The target is the MJ1316 RNA cyclic group end recognition domain-containing protein from Fervidicoccus fontis.

Target sequence: MNNIYSIVKKALLSKEKKKYVFYALDRKKSTLREIRGNEITDVNEFGFLILLDGSQIPIHRIRKITFKGEVILERKG

Starting minibinder sequence: QRRIETRRQLRRLLRNARESAEDFPEDLREEGLTVEEVRSPDPETTPPERLLDVLEPYARASVRHYGDPNARRFQEFVREARRFLEENQ

Co-folded model of the target and the binder:
């Protein structure tokens, strides 16, 4: 879980921020929502992504992260 | 100033809790709280003491479920906010 927080912080500082994709579980649809790095404005210390539209997503819902299409984190399987 | 900022943060924390509460209903129940009780208060109009009444048991459930530094920081902030508001009534 802390790896996700660290990766988001790194992505926010990166020139290649938009090449990150975060895949978050959407409980209503039981599917993964794709969140591009440039949609994220911040991650707070309580573990929530802050998106451009002002919405917030708990980092615990993130199941997969890719960078330039390569998987860099995937939750347990 | 600090009082205003503390209230703003408590509203933000409840909005965050509303998004997460359905992820661990059993842990909430162990703290005497339901998902509905987390989601029903309006963050904008609910007094800060009532926000804390929800957030304290929510934070304990969250730490029990996740056990990570973010959940612990959430709990720490809620405890600090209660203490601050009680001391500055």
């Amino acid at each position: 879980m802390n790896n996700i927080y660290s990766i988001v912080k790194k992505a926010l500082l990166s020139k290649e921020k938009k090449k990150y994709v975060f895949y978050a579980l959407d409980r209503k649809k039981s599917t993964l929502r794709e969140i591009r790095g440039n949609e994220i404005t911040d991650v707070n210390e309580f573990g929530f992504l802050i998106l451009l539209d002002g919405s917030q997503i708990p980092i615990h819902r993130i199941r997969k992260i890719t960078f330039k299409g390569e998987v860099i984190l995937e939750r347990k399987g | 100033q600090r009082r205003i900022e503390t209230r703003r943060q408590l509203r933000r924390l409840l909005r965050n809790a509303r998004e997460s509460a359905e992820d661990f209903p059993e842990d909430l129940r162990e703290e005497g709280l339901t998902v509905e009780e987390v989601r029903s208060p309006d963050p904008e109009t609910t007094p800060p003491e009532r926000l804390l009444d929800v957030l304290e048991p929510y934070a304990r459930a969250s730490v029990r479920h996740y056990g990570d530094p973010n959940a612990r920081r959430f709990q720490e902030f809620v405890r600090e906010a209660r203490r601050f508001l009680e001391e500055n009534q």

Every structure and every effect on binding described here is computed, not measured.

What happens when the binder takes four replacements: asparagine 16 to valine, tyrosine 66 to phenylalanine, aspartate 68 to threonine and phenylalanine 74 to leucine? Asn16, in helix 1, lies against the target's Phe48 and hydrogen-bonds to its Gln56. Tyr66 and Asp68 meet target His60, and Phe74 rests on target Phe46.

Prediction: The variant is a poorer predicted binder than the start, which is kept. It has no reliable placement on the target. Lost hydrogen bonds may contribute, but no single replacement can be blamed.

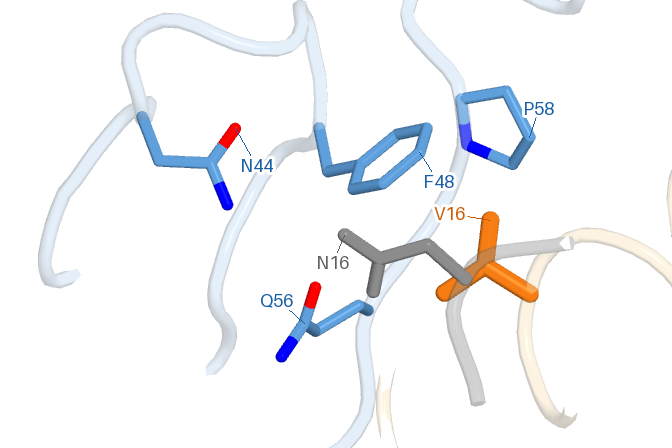
Asparagine 16 to valine near target Phe48 and Gln56, with the old side chain gray, the new one orange and target residues blue. These views use one predicted model apiece and draw its polar contacts as dashes; the text counts only contacts that most of the models share.

What about serine 20 to alanine? In the binder's helix 1, Ser20 only grazes the target's Phe48 and Pro58.

Prediction: This is a better predicted binder and becomes the best design so far. Ala20 settles against both rings, and binder Asn16 gains a hydrogen bond to target Asn44. A methyl group probably suits this nonpolar patch better than a hydroxyl.

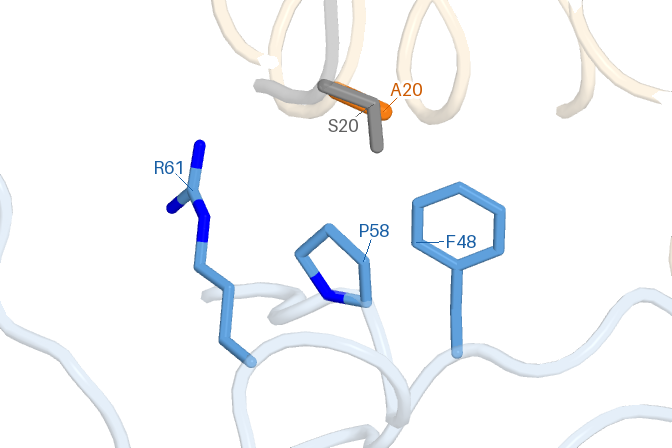
Serine 20 to alanine beside target Phe48, Pro58 and Arg61.

How does the binder respond to asparagine 16 to glycine with aspartate 23 to glutamate? Asn16 contacts the target's Asn44, Phe48 and Gln56, while Asp23 forms salt bridges to its Arg27 and Arg61.

Prediction: Predicted binding is about the same, and the pair is not adopted. Glu23 keeps the salt bridges, but Gly16 hardly reaches the target. New contacts may compensate: binder Arg12 makes a backbone hydrogen bond with target Gln56, and binder Phe74 reaches target Phe48.

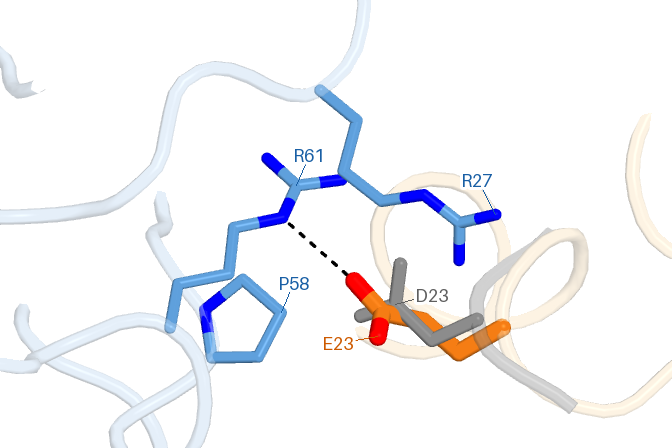
Aspartate 23 to glutamate near target Arg27 and Arg61.

What follows from threonine 6 to isoleucine, alanine 20 to serine, proline 69 to glutamate and asparagine 70 to phenylalanine? Binder Thr6 has no lasting contact, Ala20 sits on target Phe48 and Pro58, and Pro69 brushes target Asn2. Asn70, in helix 5, nestles among the target's Tyr5, Glu45, Phe46 and Gly47, hydrogen-bonding to the Glu45 backbone.

Prediction: A far poorer predicted binder results, with no dependable pose, and it is dropped. The round undoes the alanine gain and removes Asn70's hydrogen-bonding amide; either could matter.

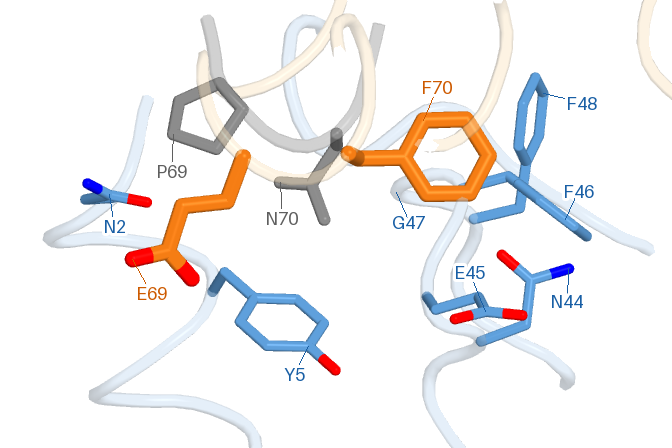
Asparagine 70 to phenylalanine and proline 69 to glutamate, overlaid on the earlier pose near target Asn2, Glu45 and Phe46.

What do leucine 13 to phenylalanine and tyrosine 66 to phenylalanine do together? Binder Leu13 leans on target Phe46, and Tyr66, in helix 4, on target His60.

Prediction: This pair gives a far poorer predicted binder and is discarded. No trustworthy complex emerges to show whether the added bulk at 13 or the missing hydroxyl at 66 is responsible.

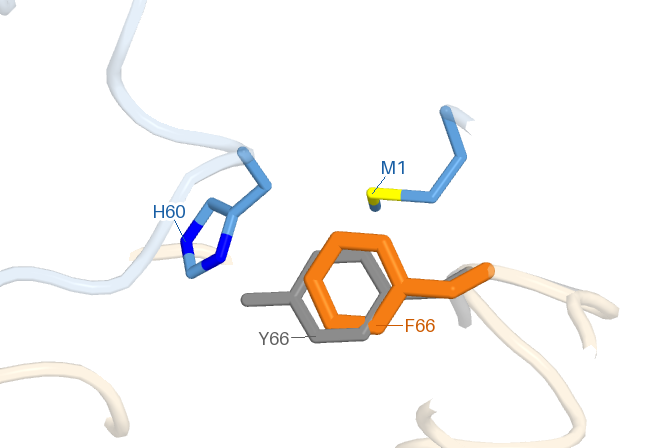
Tyrosine 66 to phenylalanine near target Met1 and His60.

How do tyrosine 66 to asparagine and aspartate 68 to leucine fare? Binder Tyr66 presses on the target's His60, and Asp68, in the adjoining loop, hydrogen-bonds to it.

Prediction: The variant, a far poorer predicted binder with an uncertain pose, is set aside. Removing a ring and a hydrogen-bond acceptor together plausibly leaves the histidine without suitable partners.

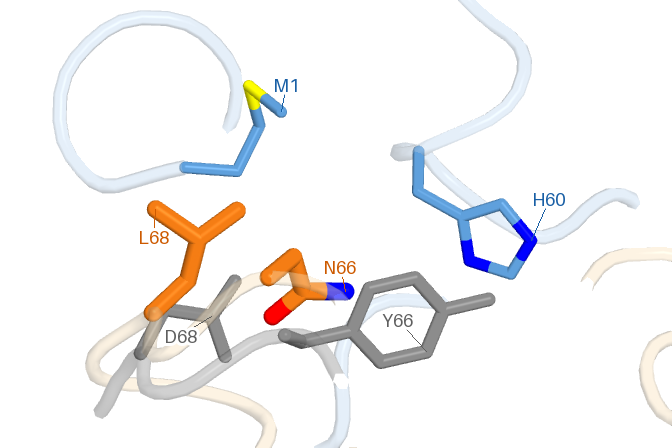
Aspartate 68 to leucine and tyrosine 66 to asparagine near target Met1 and His60.

What is the effect of asparagine 70 to glutamate alone? Binder Asn70 fits against target Tyr5 and the Glu45 to Gly47 stretch, bonding to its backbone.

Prediction: This one replacement makes a far poorer predicted binder, so Asn70 stays. The variant cannot be placed reliably. Glutamate is longer, cannot donate a hydrogen bond and brings negative charge near target Glu45, all possible reasons.

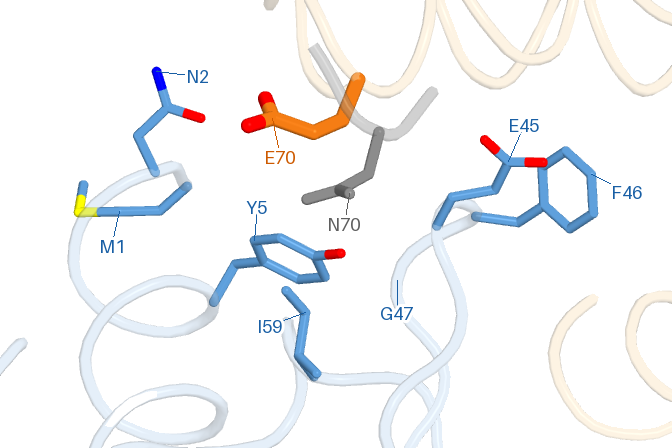
Asparagine 70 to glutamate, overlaid on the earlier pose near target Tyr5, Glu45, Phe46 and Gly47.

What comes of asparagine 16 to glutamine with serine 62 to phenylalanine? Binder Asn16 touches target Phe48 and hydrogen-bonds to target Asn44 and Gln56. Ser62, in helix 4, makes no consistent contact.

Prediction: The result is a far better predicted binder, and both replacements carry forward. Gln16 lies against target Phe48 and Gln56, keeping the bond to Gln56 but not to Asn44. Phe62 now meets target His60. The longer amide and the new ring may each improve the fit; their shares are unknown.

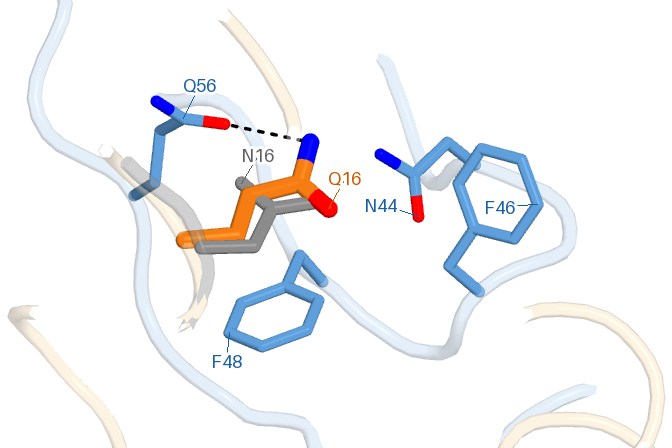
Asparagine 16 to glutamine near target Asn44, Phe48 and Gln56.

Where do glutamate 19 to histidine and alanine 20 to leucine lead? Binder Glu19 has a backbone hydrogen bond with target Arg61, and Ala20 rests on target Phe48 and Pro58.

Prediction: They yield a far poorer predicted binder with no settled pose, and neither is kept. Leucine may be too large for the space alanine fills, though the histidine could also contribute.

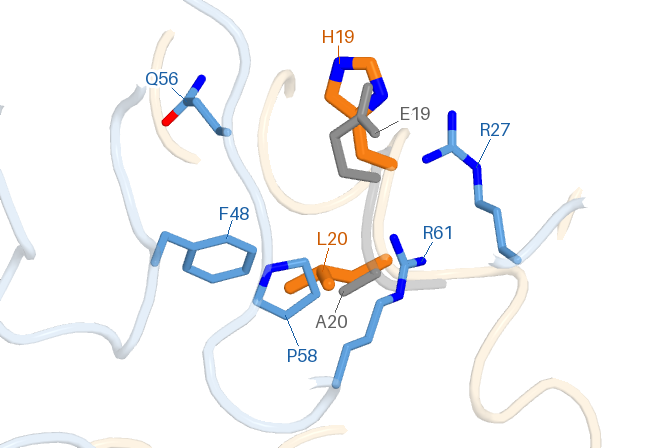
Alanine 20 to leucine and glutamate 19 to histidine, overlaid on the earlier pose near target Phe48, Pro58 and Arg61.

What about leucine 13 to methionine with glutamate 19 to leucine? Binder Leu13 contacts target Phe46, and Glu19 has its backbone hydrogen bond with target Arg61.

Prediction: A better predicted binder emerges and takes over as the best design so far. Met13 stays on target Phe46, while Leu19 keeps the backbone bond and adds packing against target Gln56. That packing, or methionine's flexibility, may outweigh the losses: binder Gln16 stops packing on target Gln56, Ala20 leaves target Pro58, and Arg73 loses its salt bridge to target Glu45.

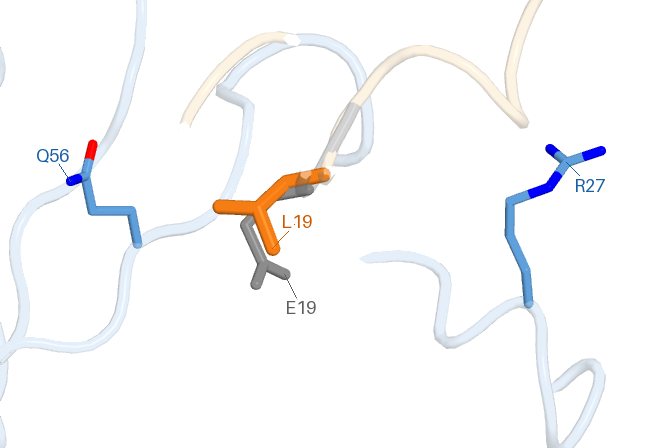
Glutamate 19 to leucine near target Arg27 and Gln56.

What happens with methionine 13 to glutamine, arginine 73 to alanine, phenylalanine 74 to glutamine and phenylalanine 77 to tyrosine? All four binder residues surround the target's Phe46, and Arg73 also lies along its Glu45.

Prediction: The combination is a far poorer predicted binder and is abandoned. Every new residue still touches target Phe46, but Ala73 no longer reaches Glu45. Smaller or more polar neighbors probably shelter the ring less well, so touching it may not be enough.

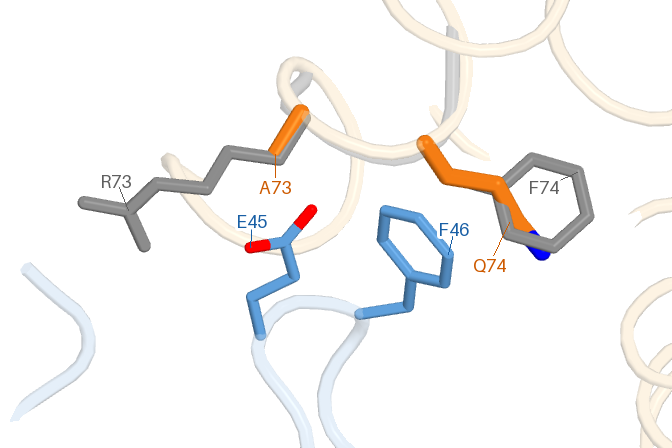
Arginine 73 to alanine and phenylalanine 74 to glutamine near target Glu45 and Phe46.

How does the design take aspartate 68 to threonine with asparagine 70 to glutamate? Binder Asp68 now hydrogen-bonds to target Asn2 and His60, and Asn70 to the target's Glu45 backbone.

Prediction: It becomes a far poorer predicted binder, so both are dropped. Thr68 loses steady contact, and Glu70 touches target Phe46, Gly47 and Ile59 without the backbone bond. Binder Asp23 and Tyr66 gain hydrogen bonds to target His60, but Phe62 leaves it, and Glu22 stops packing on target Arg27. The new bonds apparently cannot make up for the losses.

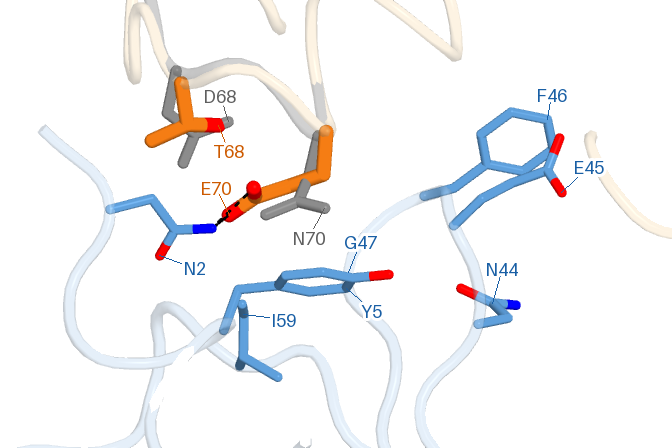
Asparagine 70 to glutamate and aspartate 68 to threonine near target Asn2, Glu45, Phe46 and Ile59.

What results from phenylalanine 62 to methionine with asparagine 70 to aspartate? Binder Phe62 rests on target His60, and Asn70 bonds to the target's Glu45 backbone.

Prediction: The best design so far stands, since this is a far poorer predicted binder with no credible pose. Aspartate matches asparagine's size, suggesting that charge or hydrogen bonding matters, although losing the ring at 62 clouds the comparison.

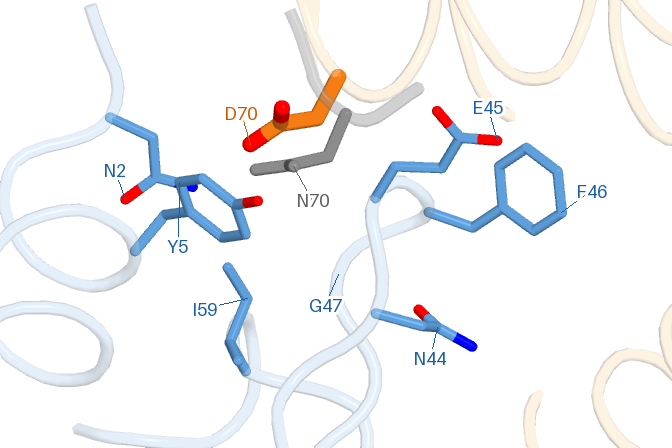
Asparagine 70 to aspartate, overlaid on the earlier pose near target Tyr5, Glu45 and Phe46.

What does aspartate 23 to glutamate do by itself? Binder Asp23 lies against target Arg27 and pairs with the charges of both Arg27 and Arg61.

Prediction: Despite keeping the charge, it gives a far poorer predicted binder, with no reliable pose, and Asp23 remains. The same replacement was tolerated earlier alongside Gly16, so room for the longer side chain may depend on the rest of the interface.

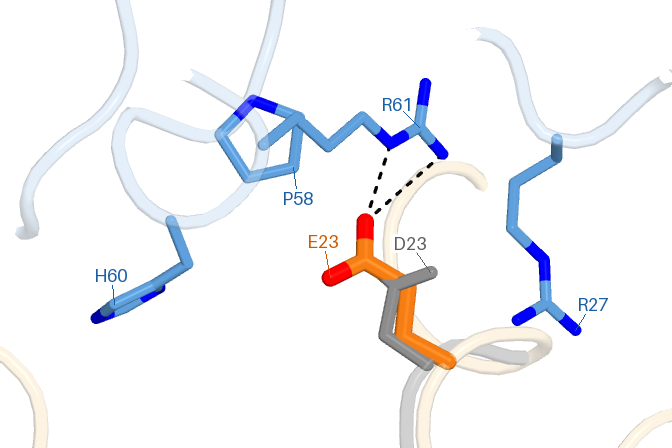
Aspartate 23 to glutamate near target Arg27, His60 and Arg61.

How do leucine 19 to proline, glutamate 22 to aspartate, aspartate 23 to glutamate and phenylalanine 62 to tryptophan combine? Binder Leu19 contacts target Gln56 and Arg61, both acids engage target Arg27 and Arg61, and Phe62 meets target His60.

Prediction: They make a far poorer predicted binder and are not retained. The binder shifts: Pro19 loses contact, Glu23 trades target Arg61 for Arg63, and Gln16 and Ala20 leave target Phe48. Asp22 still engages both original arginines, and Trp62 spreads over target Gly47, Phe48, Pro58 and His60. Proline may distort helix 1, or tryptophan may push it aside.

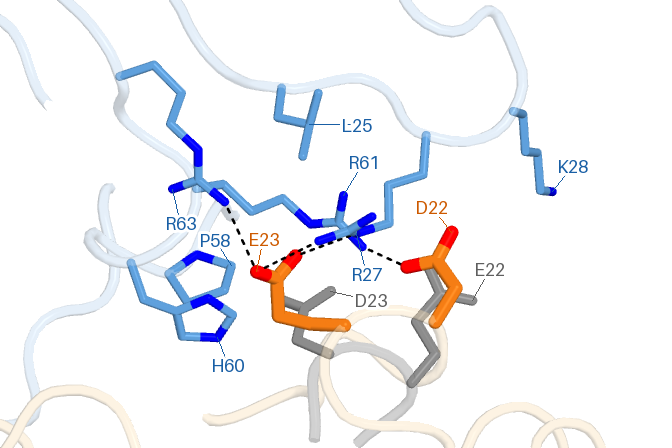
Aspartate 23 to glutamate and glutamate 22 to aspartate near target Arg27, Arg61 and Arg63.

What about glutamine 16 to leucine with aspartate 68 to asparagine? Binder Gln16 lies on target Phe48 and hydrogen-bonds to target Gln56, while Asp68 bonds to target Asn2 and His60.

Prediction: This far poorer predicted binder has no convincing pose and is left behind. Leucine's side chain cannot hydrogen-bond, but the earlier glycine's could not either, so its bulk or the lost charge at 68 may matter.

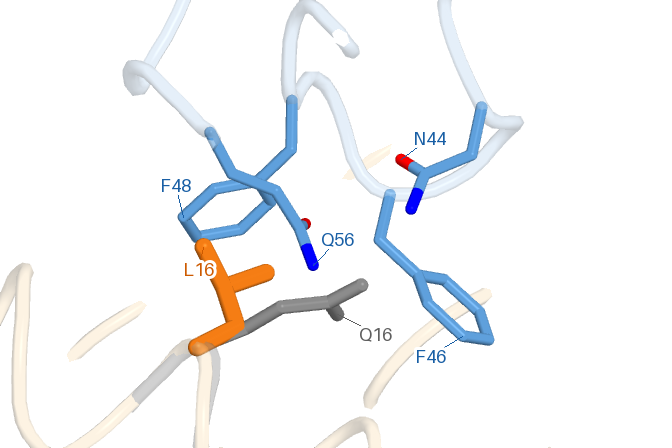
Glutamine 16 to leucine, overlaid on the earlier pose near target Phe48 and Gln56.

What follows from serine 40 to alanine, tyrosine 58 to phenylalanine, histidine 65 to alanine and phenylalanine 77 to tyrosine? Of these binder residues, only Phe77 regularly touches the target, at Phe46.

Prediction: The variant is a better predicted binder, and all four carry forward. Tyr77 stays on target Phe46, and the others remain without steady contact. Binder Asp23 now also packs against target Arg61, and Phe62 reaches target Phe48. Alanine favors helices, so the gain may be indirect; the contacts do not identify its source.

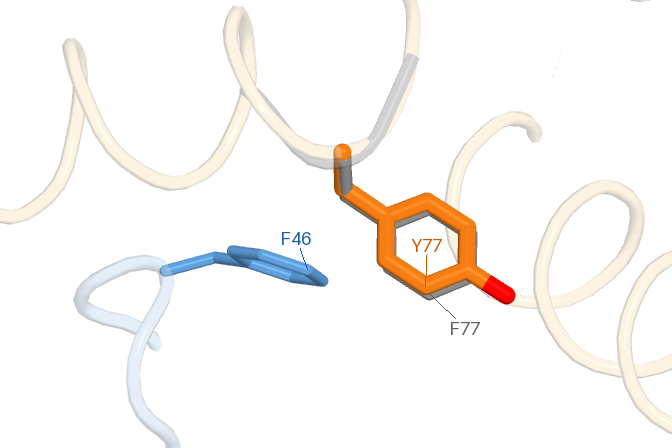
Phenylalanine 77 to tyrosine beside target Phe46.

What happens with asparagine 70 to aspartate and arginine 73 to valine? Both binder residues lie against target Glu45 and Phe46, with Asn70 bonded to the Glu45 backbone.

Prediction: The outcome is a far poorer predicted binder, which is not adopted. Val73 keeps its neighbors, but Asp70 swaps the backbone bond for one to target Asn2. Binder Phe62 leaves target Phe48 and His60, while Asp23 gains a bond to His60 and stops packing on Arg61. Losing the backbone anchor may again unsettle the interface.

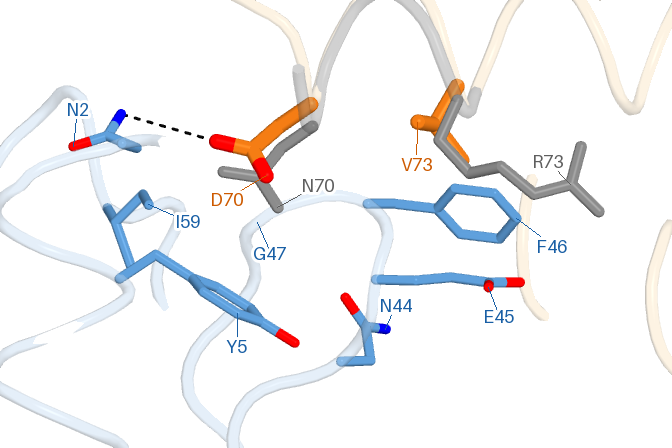
Asparagine 70 to aspartate and arginine 73 to valine near target Asn2, Glu45 and Phe46.

The best design overall comes from round 17 and is a far better predicted binder than the start, with a confidently modelled interface. It carries Met13, Gln16, Leu19, Ala20, Ala40, Phe58, Phe62, Ala65 and Tyr77.

Final sequence: QRRIETRRQLRRMLRQARLAAEDFPEDLREEGLTVEEVRAPDPETTPPERLLDVLEPFARAFVRAYGDPNARRFQEYVREARRFLEENQ

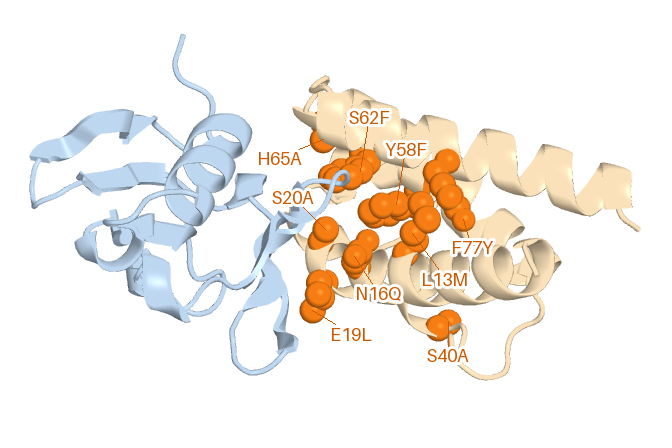
The final complex, with the target pale blue, the binder pale orange and side chains that differ from the start as orange spheres.

The predictions favor covering the target's exposed rings with substantial, largely nonpolar side chains. Binder Met13, Phe74, Tyr77 and the long Arg73 surround target Phe46, while Phe62 and Tyr66 meet target His60. Target Phe48 is best served by a small nonpolar residue at binder position 20, with Gln16 and Phe62 nearby and Leu19 against target Gln56.

They also favor particular polar partners: binder Asn70 for the target's Glu45 backbone, Asp68 for His60, Gln16 for Gln56, and Glu22 and Asp23 for the Arg27 and Arg61 patch. The clearest things to avoid are glutamate at 70 and, in the later design, glutamate at 23. Combined replacements also argue, less directly, against any other substitute tried at 68 or 70, bulk at 20, proline at 19, and smaller, more polar residues around target Phe46.